# Designing a nanobody against a cupin domain-containing protein

The target is a cupin domain-containing protein from Reichenbachiellaceae.

Target sequence: MEVIRSIKSELIDSNRPIAKAIHKTDCGSTMCIGFNREMKLNEHVTHKPTTLLVLYGSIIYSEKAKTLQLDQLDQYKIPISMPHTVEAREDSMILLMQG

Starting nanobody, numbered sequentially: QVQLVETGGGLVQAGGSLRLSCAASGRTFDIYAMAWFRQAPGTEREFVALITDRGSTNYADSVKGRFVISRDNDKNMAYLQMNSLKSEDTAIYYCGASEFIIDDGGDNEDLYPYWGQGTQVTVSS

The predicted pose of the binder on its target:
């Protein structure tokens, strides 16, 4: 139901990004991650095919030798095992769809 | 940034116990959610247990009632007490850490940017 609204409420007092599952099955999952402006995800990898979708806001996605600004409704397929970072340029909400 | 080192693995008989330790170095251990995952040959890394920065815990169904996760912020340590061990518990155990505030979905390994190198646990019958 209200995962996105719950994250927005929790972000008011948060100094760190907030992650919640929206949907999970045996075959895949969708995670929602909320950011206040300038919050970031430090370098990490994904181990499953992952599509990042920006619900609102704007983020800077960086991987080796590639930096992208992803705005509302932009998508990007994150390569498996590729080290990457994400930084919010403004308050932002993203989905990570895996499966 | 945090570096993690697991210790305490080994060979144990079914029904026995082991305690795994995860030593963290670097700053701000207090803010990390700490987790244990495990991986048997030919399988994906599997969630075992999570302890949040505020001390709330969550466990995979397969280990509930047998394993206890804990933390000691003064020593920058996370622990996994493993009791009533079964052969199915044989795996390499990895400690992970995350800056996210995790409310749900902490069993997703992709929420953890920092990992140790793992410690082997082998349960013989």
């Amino acid at each position: 139901m209200e995962v996105i609204r719950s994250i927005k409420s929790e972000l008011i007092d948060s100094n760190r990004p907030i992650a919640k599952a929206i949907h999970k099955t045996d075959c895949g999952s969708t995670m929602c991650i909320g950011f206040n402006r300038e919050m970031k995800l430090n370098e990490h990898v994904t181990h499953k095919p992952t599509t990042l979708l920006v619900l609102y806001g704007s983020i800077i996605y960086s991987e080796k030798a590639k930096t992208l600004q992803l705005d509302q409704l932009d998508q990007y397929k994150i390569p498996i095992s590729m080290p990457h970072t994400v930084e919010a340029r403004e308050d932002s909400m993203i989905l990570l769809m895996q499966g | 940034q945090v570096q993690l080192v697991e210790t305490g693995g080994g060979l144990v008989q079914a029904g026995g116990s082991l305690r795994l330790s995860c030593a963290a170095s670097g700053r701000t251990f207090d803010i990390y959610a700490m987790a244990w995952f495990r991986q048997a040959p030919g399988t994906e890394r599997e969630f075992v247990a999570l302890i949040t920065d505020r001390g709330s815990t969550n466990y995979a169904d397969s280990v509930k009632g047998r394993f206890v996760i804990s933390r000691d912020n003064d020593k920058n340590m996370a622990y996994l007490q493993m009791n009533s061990l079964k052969s199915e518990d044989t795996a390499i155990y990895y400690c992970g850490a995350s800056e996210f505030i995790i409310d749900d979905g902490g069993d997703n390994e992709d929420l953890y940017p920092y990992w140790g190198q793992g410690t082997q646990v082998t349960v013989s019958s």

All structures and binding effects here are model predictions, not experimental measurements.

## Contacts of the CDR3 loop

The binder's Asp110, in CDR3, rests against target Thr46 and hydrogen-bonds to His47 and Gln98. What does Asp110Ile do? The mutant is predicted to weaken binding relative to the parent, the best design so far. Isoleucine contacts target His44 and Leu96 instead, which apparently cannot repay the lost polar bonds.

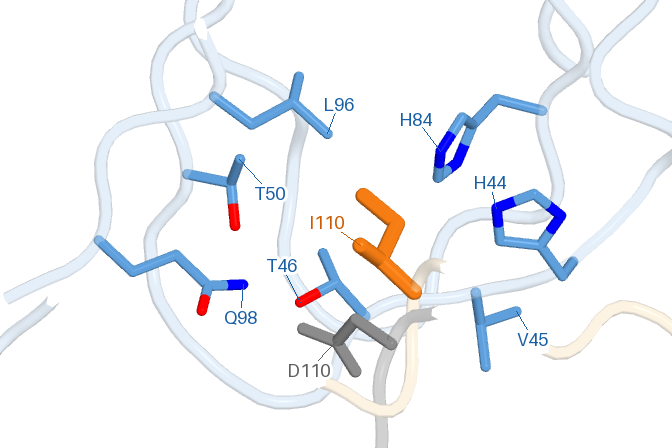
Asp110Ile near target His44, Thr46 and Gln98, with the old side chain gray, the new one orange and target residues blue. In every panel, a dashed line is a polar contact in that particular model; the text goes by what most predictions agree on, which may be fewer bonds.

Binder Glu99 and Asn108 hydrogen-bond to target Asn42 and Gln98, respectively, while binder Leu111 lies against target Ala19 and Met31. How does Glu99Gln/Asn108Gln/Leu111Phe fare? It is far inferior by the score. No reliable binding arrangement emerges, so crowding by the larger side chains is only a guess.

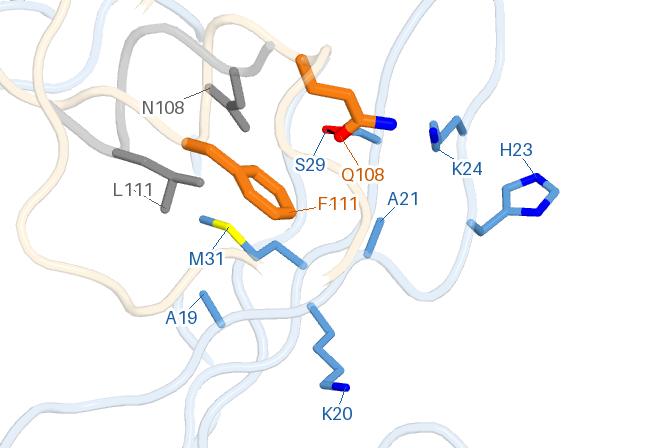
Leu111Phe and Asn108Gln near target Ala19, Lys24 and Met31.

The binder's Phe100 fills a nonpolar patch formed by target Pro17, Ala19, Ile33 and Leu41. What follows from Phe100Leu? The modelled interface improves greatly, and this mutant becomes the parent. Leucine keeps Pro17 and Leu41, while the backbones of binder Glu99 and Asp103 gain hydrogen bonds to target Arg16 and Ala19. The smaller side chain probably lets the loop settle closer.

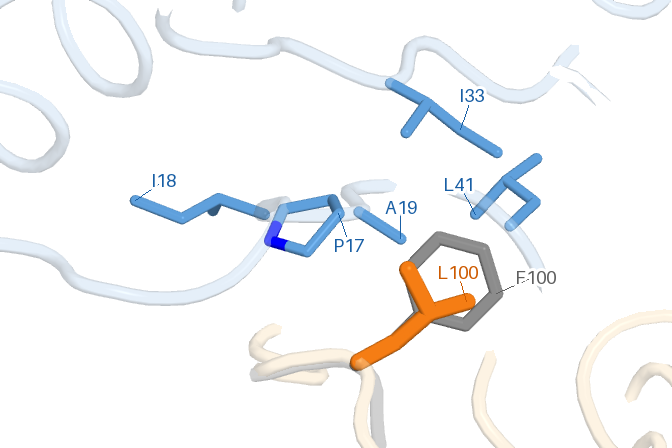
Phe100Leu beside target Pro17, Ala19, Ile33 and Leu41.

Binder Asp104 touches target Ala21 and pairs with it backbone to backbone. Does Asp104Asn matter? The computed effect is about neutral, and the parent stays. Asparagine still touches Ala21 and bonds to its backbone, suggesting that the charge is dispensable.

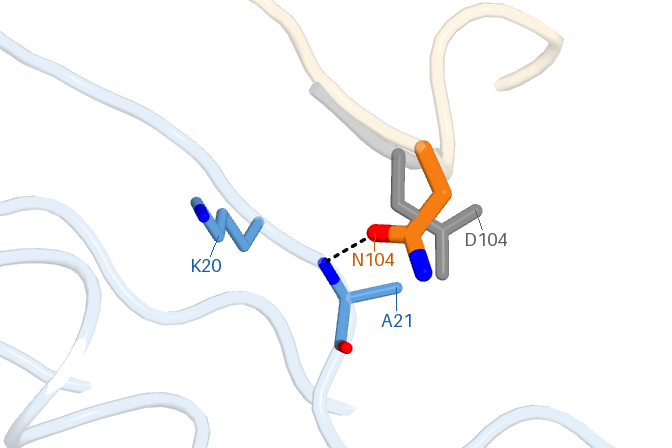
Asp104Asn beside target Lys20 and Ala21.

Binder Ile101 lies on target Arg16 and Ile18, binder Asp103 forms a salt bridge with target Lys20 near the like-charged Glu10, and binder Asp110 holds target His47 and Gln98. What about Ile101Gln/Asp103Gln/Asp110Leu? The combination is computed to be unfavorable. The glutamines bond to target Ser14 and Glu10, and leucine reaches Leu96. Losing the salt bridge and Asp110's bonds may outweigh these gains.

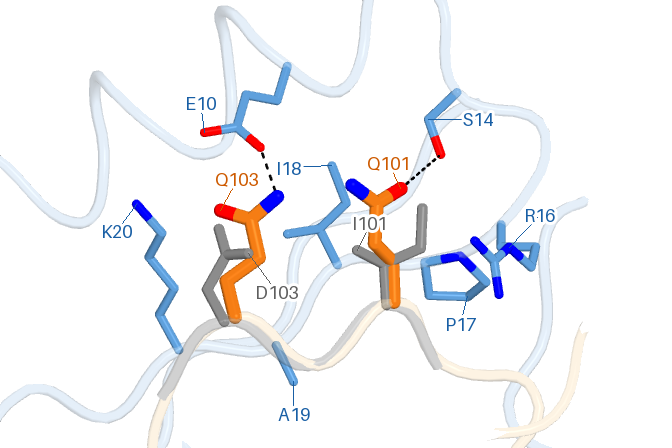
Ile101Gln and Asp103Gln near target Glu10, Ser14, Ile18 and Lys20.

The binder's Asn108 bonds to target Gln98, and its Glu109 leans on target His47. How does the interface respond to Asn108Asp/Glu109Arg? In the model it deteriorates sharply. Arginine keeps the His47 contact, but aspartate only grazes Gln98. That lost bond is a plausible cause, although the charge changes may also count.

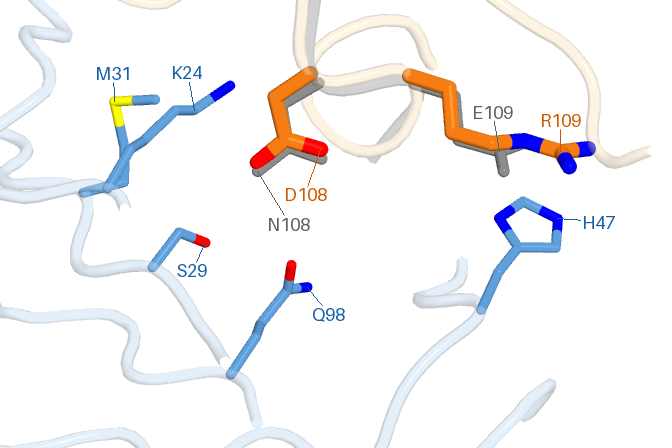
Asn108Asp and Glu109Arg near target Lys24, His47 and Gln98.

With binder Ile101 on target Arg16 and Ile18, and binder Glu109 and Asp110 at target His47, what comes of Ile101Leu/Glu109Ser/Asp110Gln? The mutant is predicted to weaken binding greatly. The model cannot place the nanobody with confidence, leaving no contacts to explain the result.

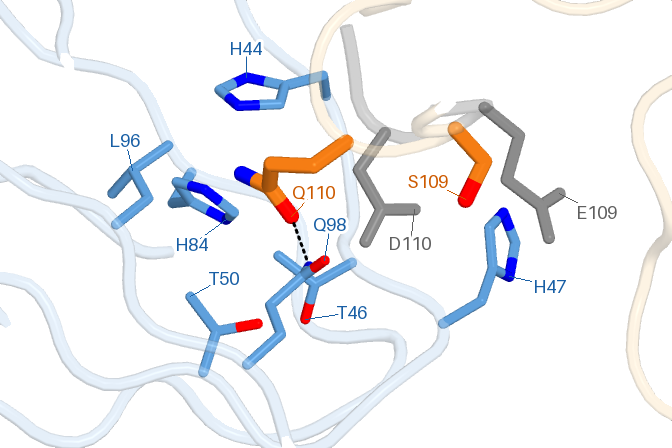
Asp110Gln and Glu109Ser near target Thr46, His47 and Gln98.

## Along the target's Arg16–Ala21 segment and nearby surface

Binder Glu99 bonds to target Arg16 and Asn42, while binder Ile101 and Asp104 pair with the target backbone at Pro17, Ala19 and Ala21. What is the effect of Glu99Thr/Ile101Glu/Asp104Gly? It is computed to be strongly unfavorable. The new glutamate forms a salt bridge with Arg16, but threonine and glycine make almost no contact. One added charge pair seems unable to replace two anchors.

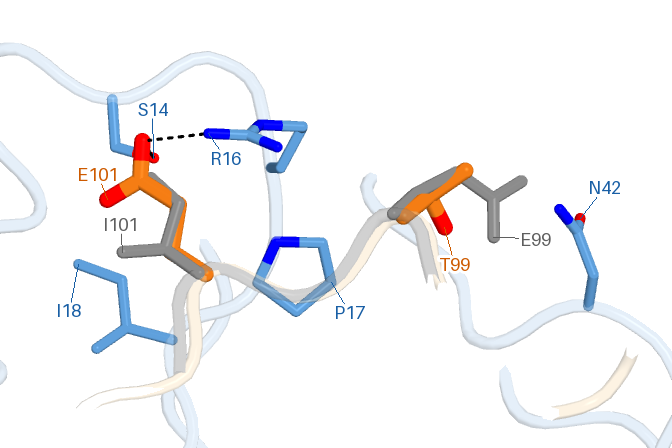
Ile101Glu and Glu99Thr near target Ser14, Arg16 and Asn42.

In the parent, binder Leu111 rests on target Met31. Where does Leu111Gln lead? The modelled interface deteriorates markedly. Glutamine still touches Met31, but binder Glu99 loses its backbone bond to target Arg16. A polar amide probably sheds water at too high a cost against a greasy methionine.

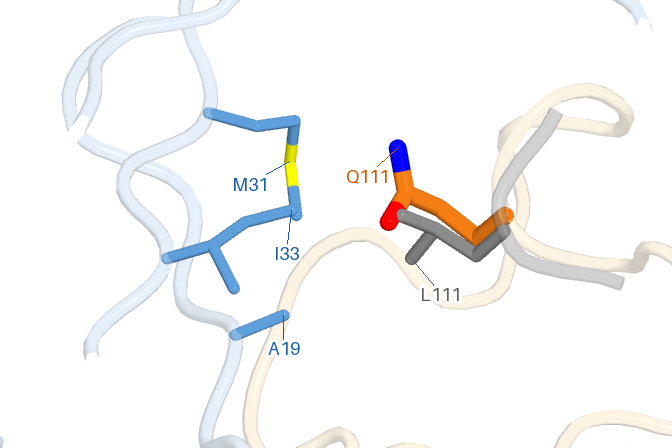
Leu111Gln beside target Ala19, Met31 and Ile33.

Binder Asp110 bonds to target Gln98 and to both the backbone and side chain of His47. How does Asp110Asn compare? The mutant is far inferior by the score. Asparagine bonds to target Thr46 and gives up all those links. Despite the similar shape, the site appears to need a carboxylate, whose two oxygens both accept hydrogen bonds.

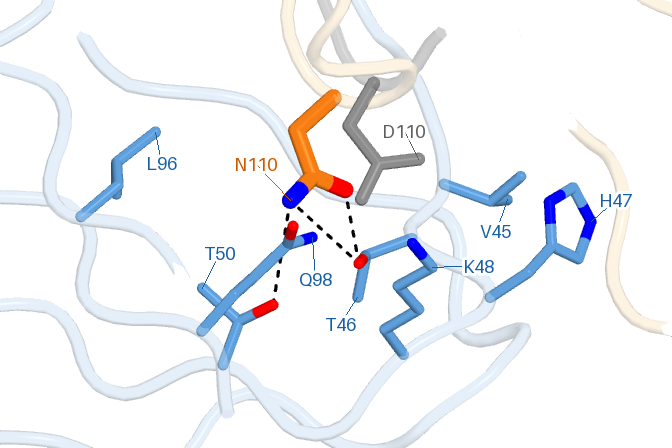
Asp110Asn beside target Thr46, His47 and Gln98.

The binder's Leu100 sits against target Pro17 and Leu41. What happens with Leu100Tyr? This replacement is predicted to weaken binding substantially. Tyrosine keeps only Leu41, and binder Asp103 loses its backbone pairing with target Ala19. As with phenylalanine, an aromatic ring seems to hold the loop away.

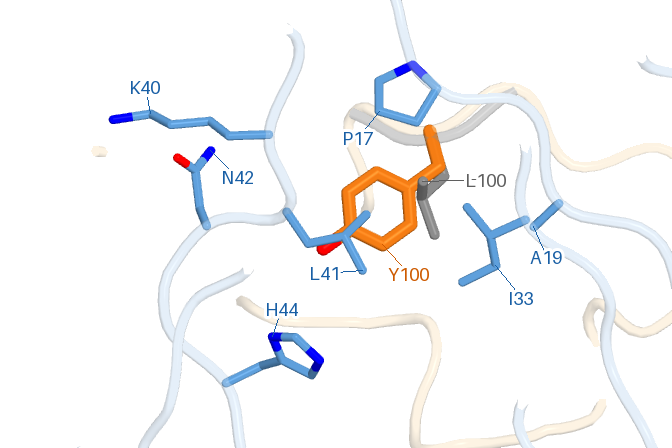
Leu100Tyr near target Pro17, Ala19 and Leu41.

Binder Asp53, in CDR2, forms a salt bridge with target Arg16, which binder Ile101 also touches. How does Asp53Asn/Ile101Lys fare? The pair is computed to be unfavorable. The salt bridge disappears, and lysine keeps the backbone pairing but brings positive charge near Arg16. Either electrostatic change could be responsible.

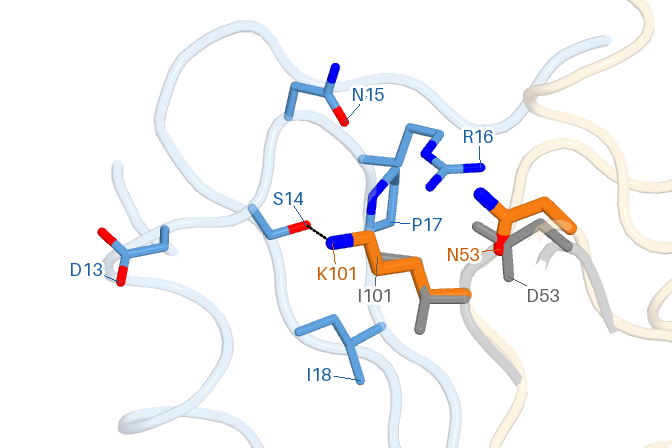
Ile101Lys and Asp53Asn near target Ser14, Arg16 and Ile18.

Binder Asp103, Asp104 and Asp110 engage target Lys20, Ala21 and His47, respectively. What does Asp103Asn/Asp104Val/Asp110Gly do? By the score it is much inferior, and no dependable complex is predicted. Losing Asp110 is a reasonable suspect given its single replacements, but this mutant cannot isolate it.

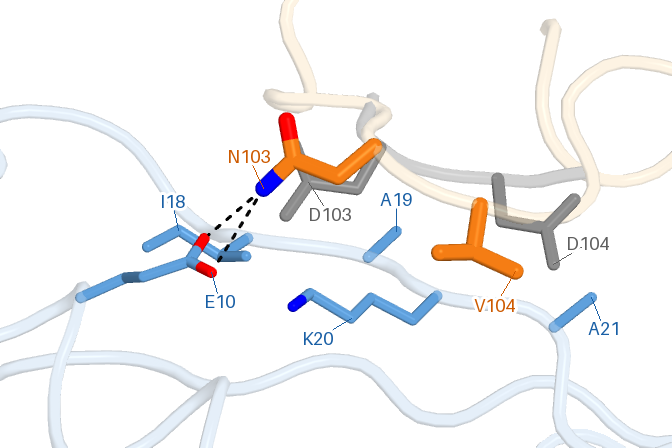
Asp103Asn and Asp104Val near target Glu10, Lys20 and Ala21.

The binder's Gly105 scarcely reaches target Ala21 and Met31, and its Tyr114 hydrogen-bonds to target Asn42. What results from Gly105Val/Tyr114Phe? The mutant is predicted to strengthen binding and becomes the parent. Valine nestles against target Ala19, Lys20 and Ala21, phenylalanine rests on Asn42, and binder Asp104 gains a backbone bond to target Lys24. Filling the space beside glycine may help, though the two replacements are only tested together.

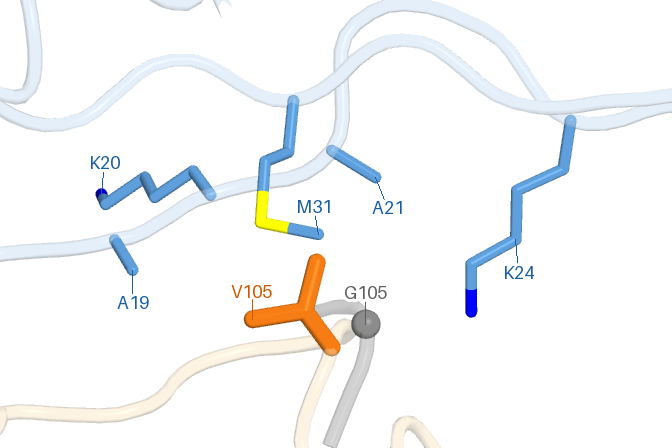
Gly105Val beside target Ala19, Lys20, Ala21 and Met31.

In this parent's model, binder Asp103 only brushes target Ala19 and Lys20, while binder Asn108 touches target Met31 and bonds to Gln98. What about Asp103Trp/Asn108Ser? The modelled interface deteriorates severely. Tryptophan contacts target Glu10 and Lys20 and pairs with the Ala19 backbone, but serine falls short of both its partners. The missing Gln98 bond may again matter.

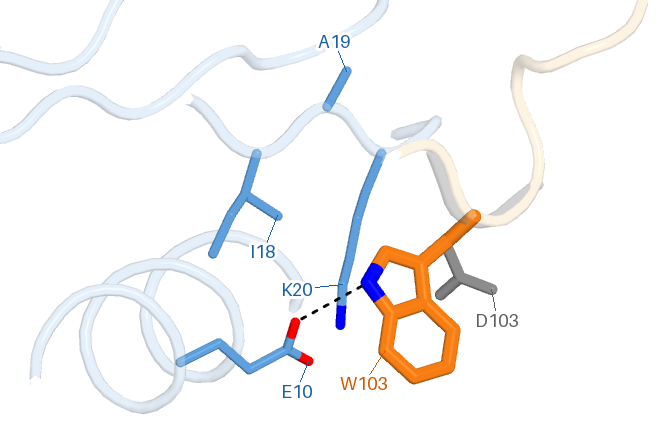
Asp103Trp near target Glu10, Ala19 and Lys20.

## The Arg16 and His47 loops of the target

Binder Phe29 and Tyr32, in CDR1, have no lasting target contact, and binder Glu109 leans on target His47. How does Phe29Ser/Tyr32Gly/Glu109Leu compare? It is superior by the score and becomes the parent. The new residues make little or no contact, but their neighbors shift. Binder Asp30 bonds to target Arg16 and Asn42, and binder Arg54 to the backbone of target Asp13, while binder Ile31 and Asp53 release Arg16. Removing two rings may let CDR1 reseat, but no replacement can be credited alone.

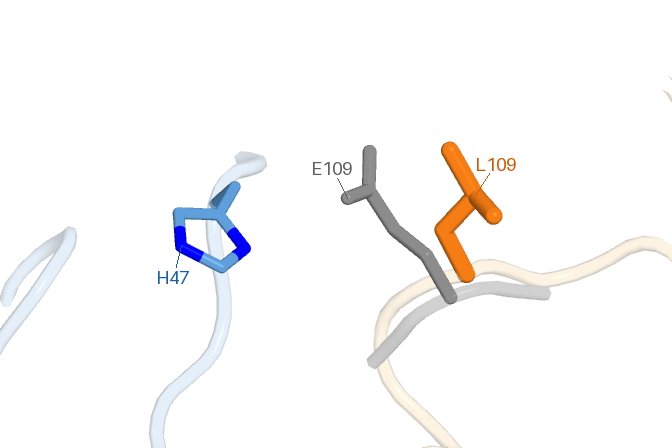
Glu109Leu near target His47.

Binder Asp110 still touches target Thr46 and bonds to His47 and Gln98. What follows from Asp110Tyr? The replacement is computed to be unfavorable. Tyrosine spreads over target Met31, Val45, Thr46 and Leu96 and bonds to His44 and His84, yet abandons His47 and Gln98. Broader contact apparently cannot substitute for those particular bonds.

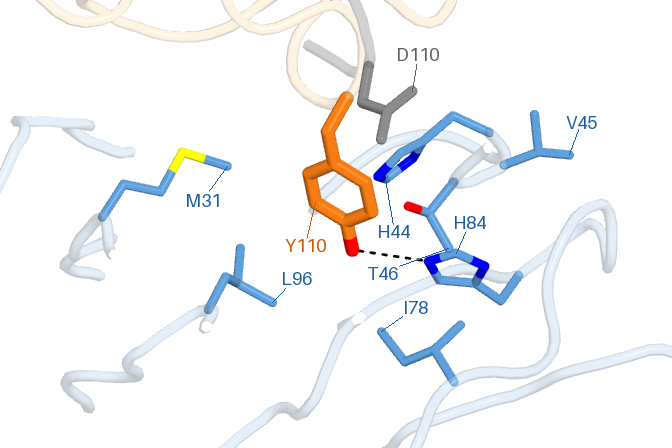
Asp110Tyr among target Met31, His44, His84 and Leu96.

Binder Ser29 and Asp53 now only graze target Arg16, with Asp53 also near Asn15. Does Ser29Asp/Asp53His make a difference? Predicted binding is essentially unchanged, so the parent stays. Both new side chains remain at the fringe, which probably explains the indifference.

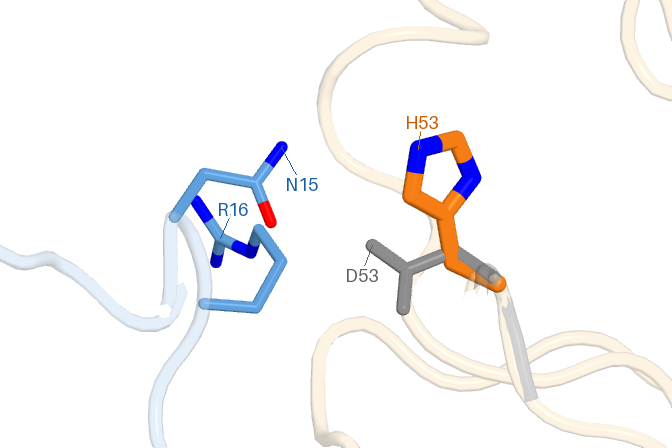
Asp53His near target Asn15 and Arg16.

## The interface as a whole

The best design carries Phe29Ser/Tyr32Gly/Phe100Leu/Gly105Val/Glu109Leu/Tyr114Phe. It is far superior to the start by the score, and its interface is predicted with confidence.

Its sequence: QVQLVETGGGLVQAGGSLRLSCAASGRTSDIGAMAWFRQAPGTEREFVALITDRGSTNYADSVKGRFVISRDNDKNMAYLQMNSLKSEDTAIYYCGASELIIDDVGDNLDLYPFWGQGTQVTVSS

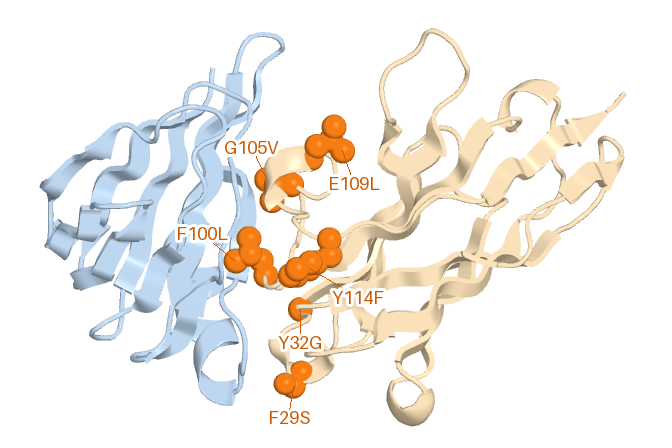
The final complex, with the target pale blue, the binder pale orange and side chains that differ from the start as orange spheres.

The predictions favor a CDR3 that pairs with the target backbone through binder Ile101 and Asp103, supported by modest nonpolar side chains. These are leucine at binder position 100 against target Pro17, Ile33 and Leu41, leucine at 111 against Met31, and probably valine at 105 over Ala19 and Ala21.

Among polar contacts, the clearest preference is for binder Asp110 facing target His47 and Gln98. The evidence for binder Asn108 at Gln98 and Glu99 at Asn42 is less direct, coming only from combined replacements. Binder Asp103 and Asp107 complement target Lys20 and Lys24, while position 104 accepts aspartate or asparagine. Small residues at binder positions 29 and 32 may help Asp30 and Arg54 reach the target.

The predictions argue against aromatic rings at binder position 100, a polar amide at 111, trading Asp110 for either bulk or a neutral look-alike and, more tentatively, positive charge beside target Arg16.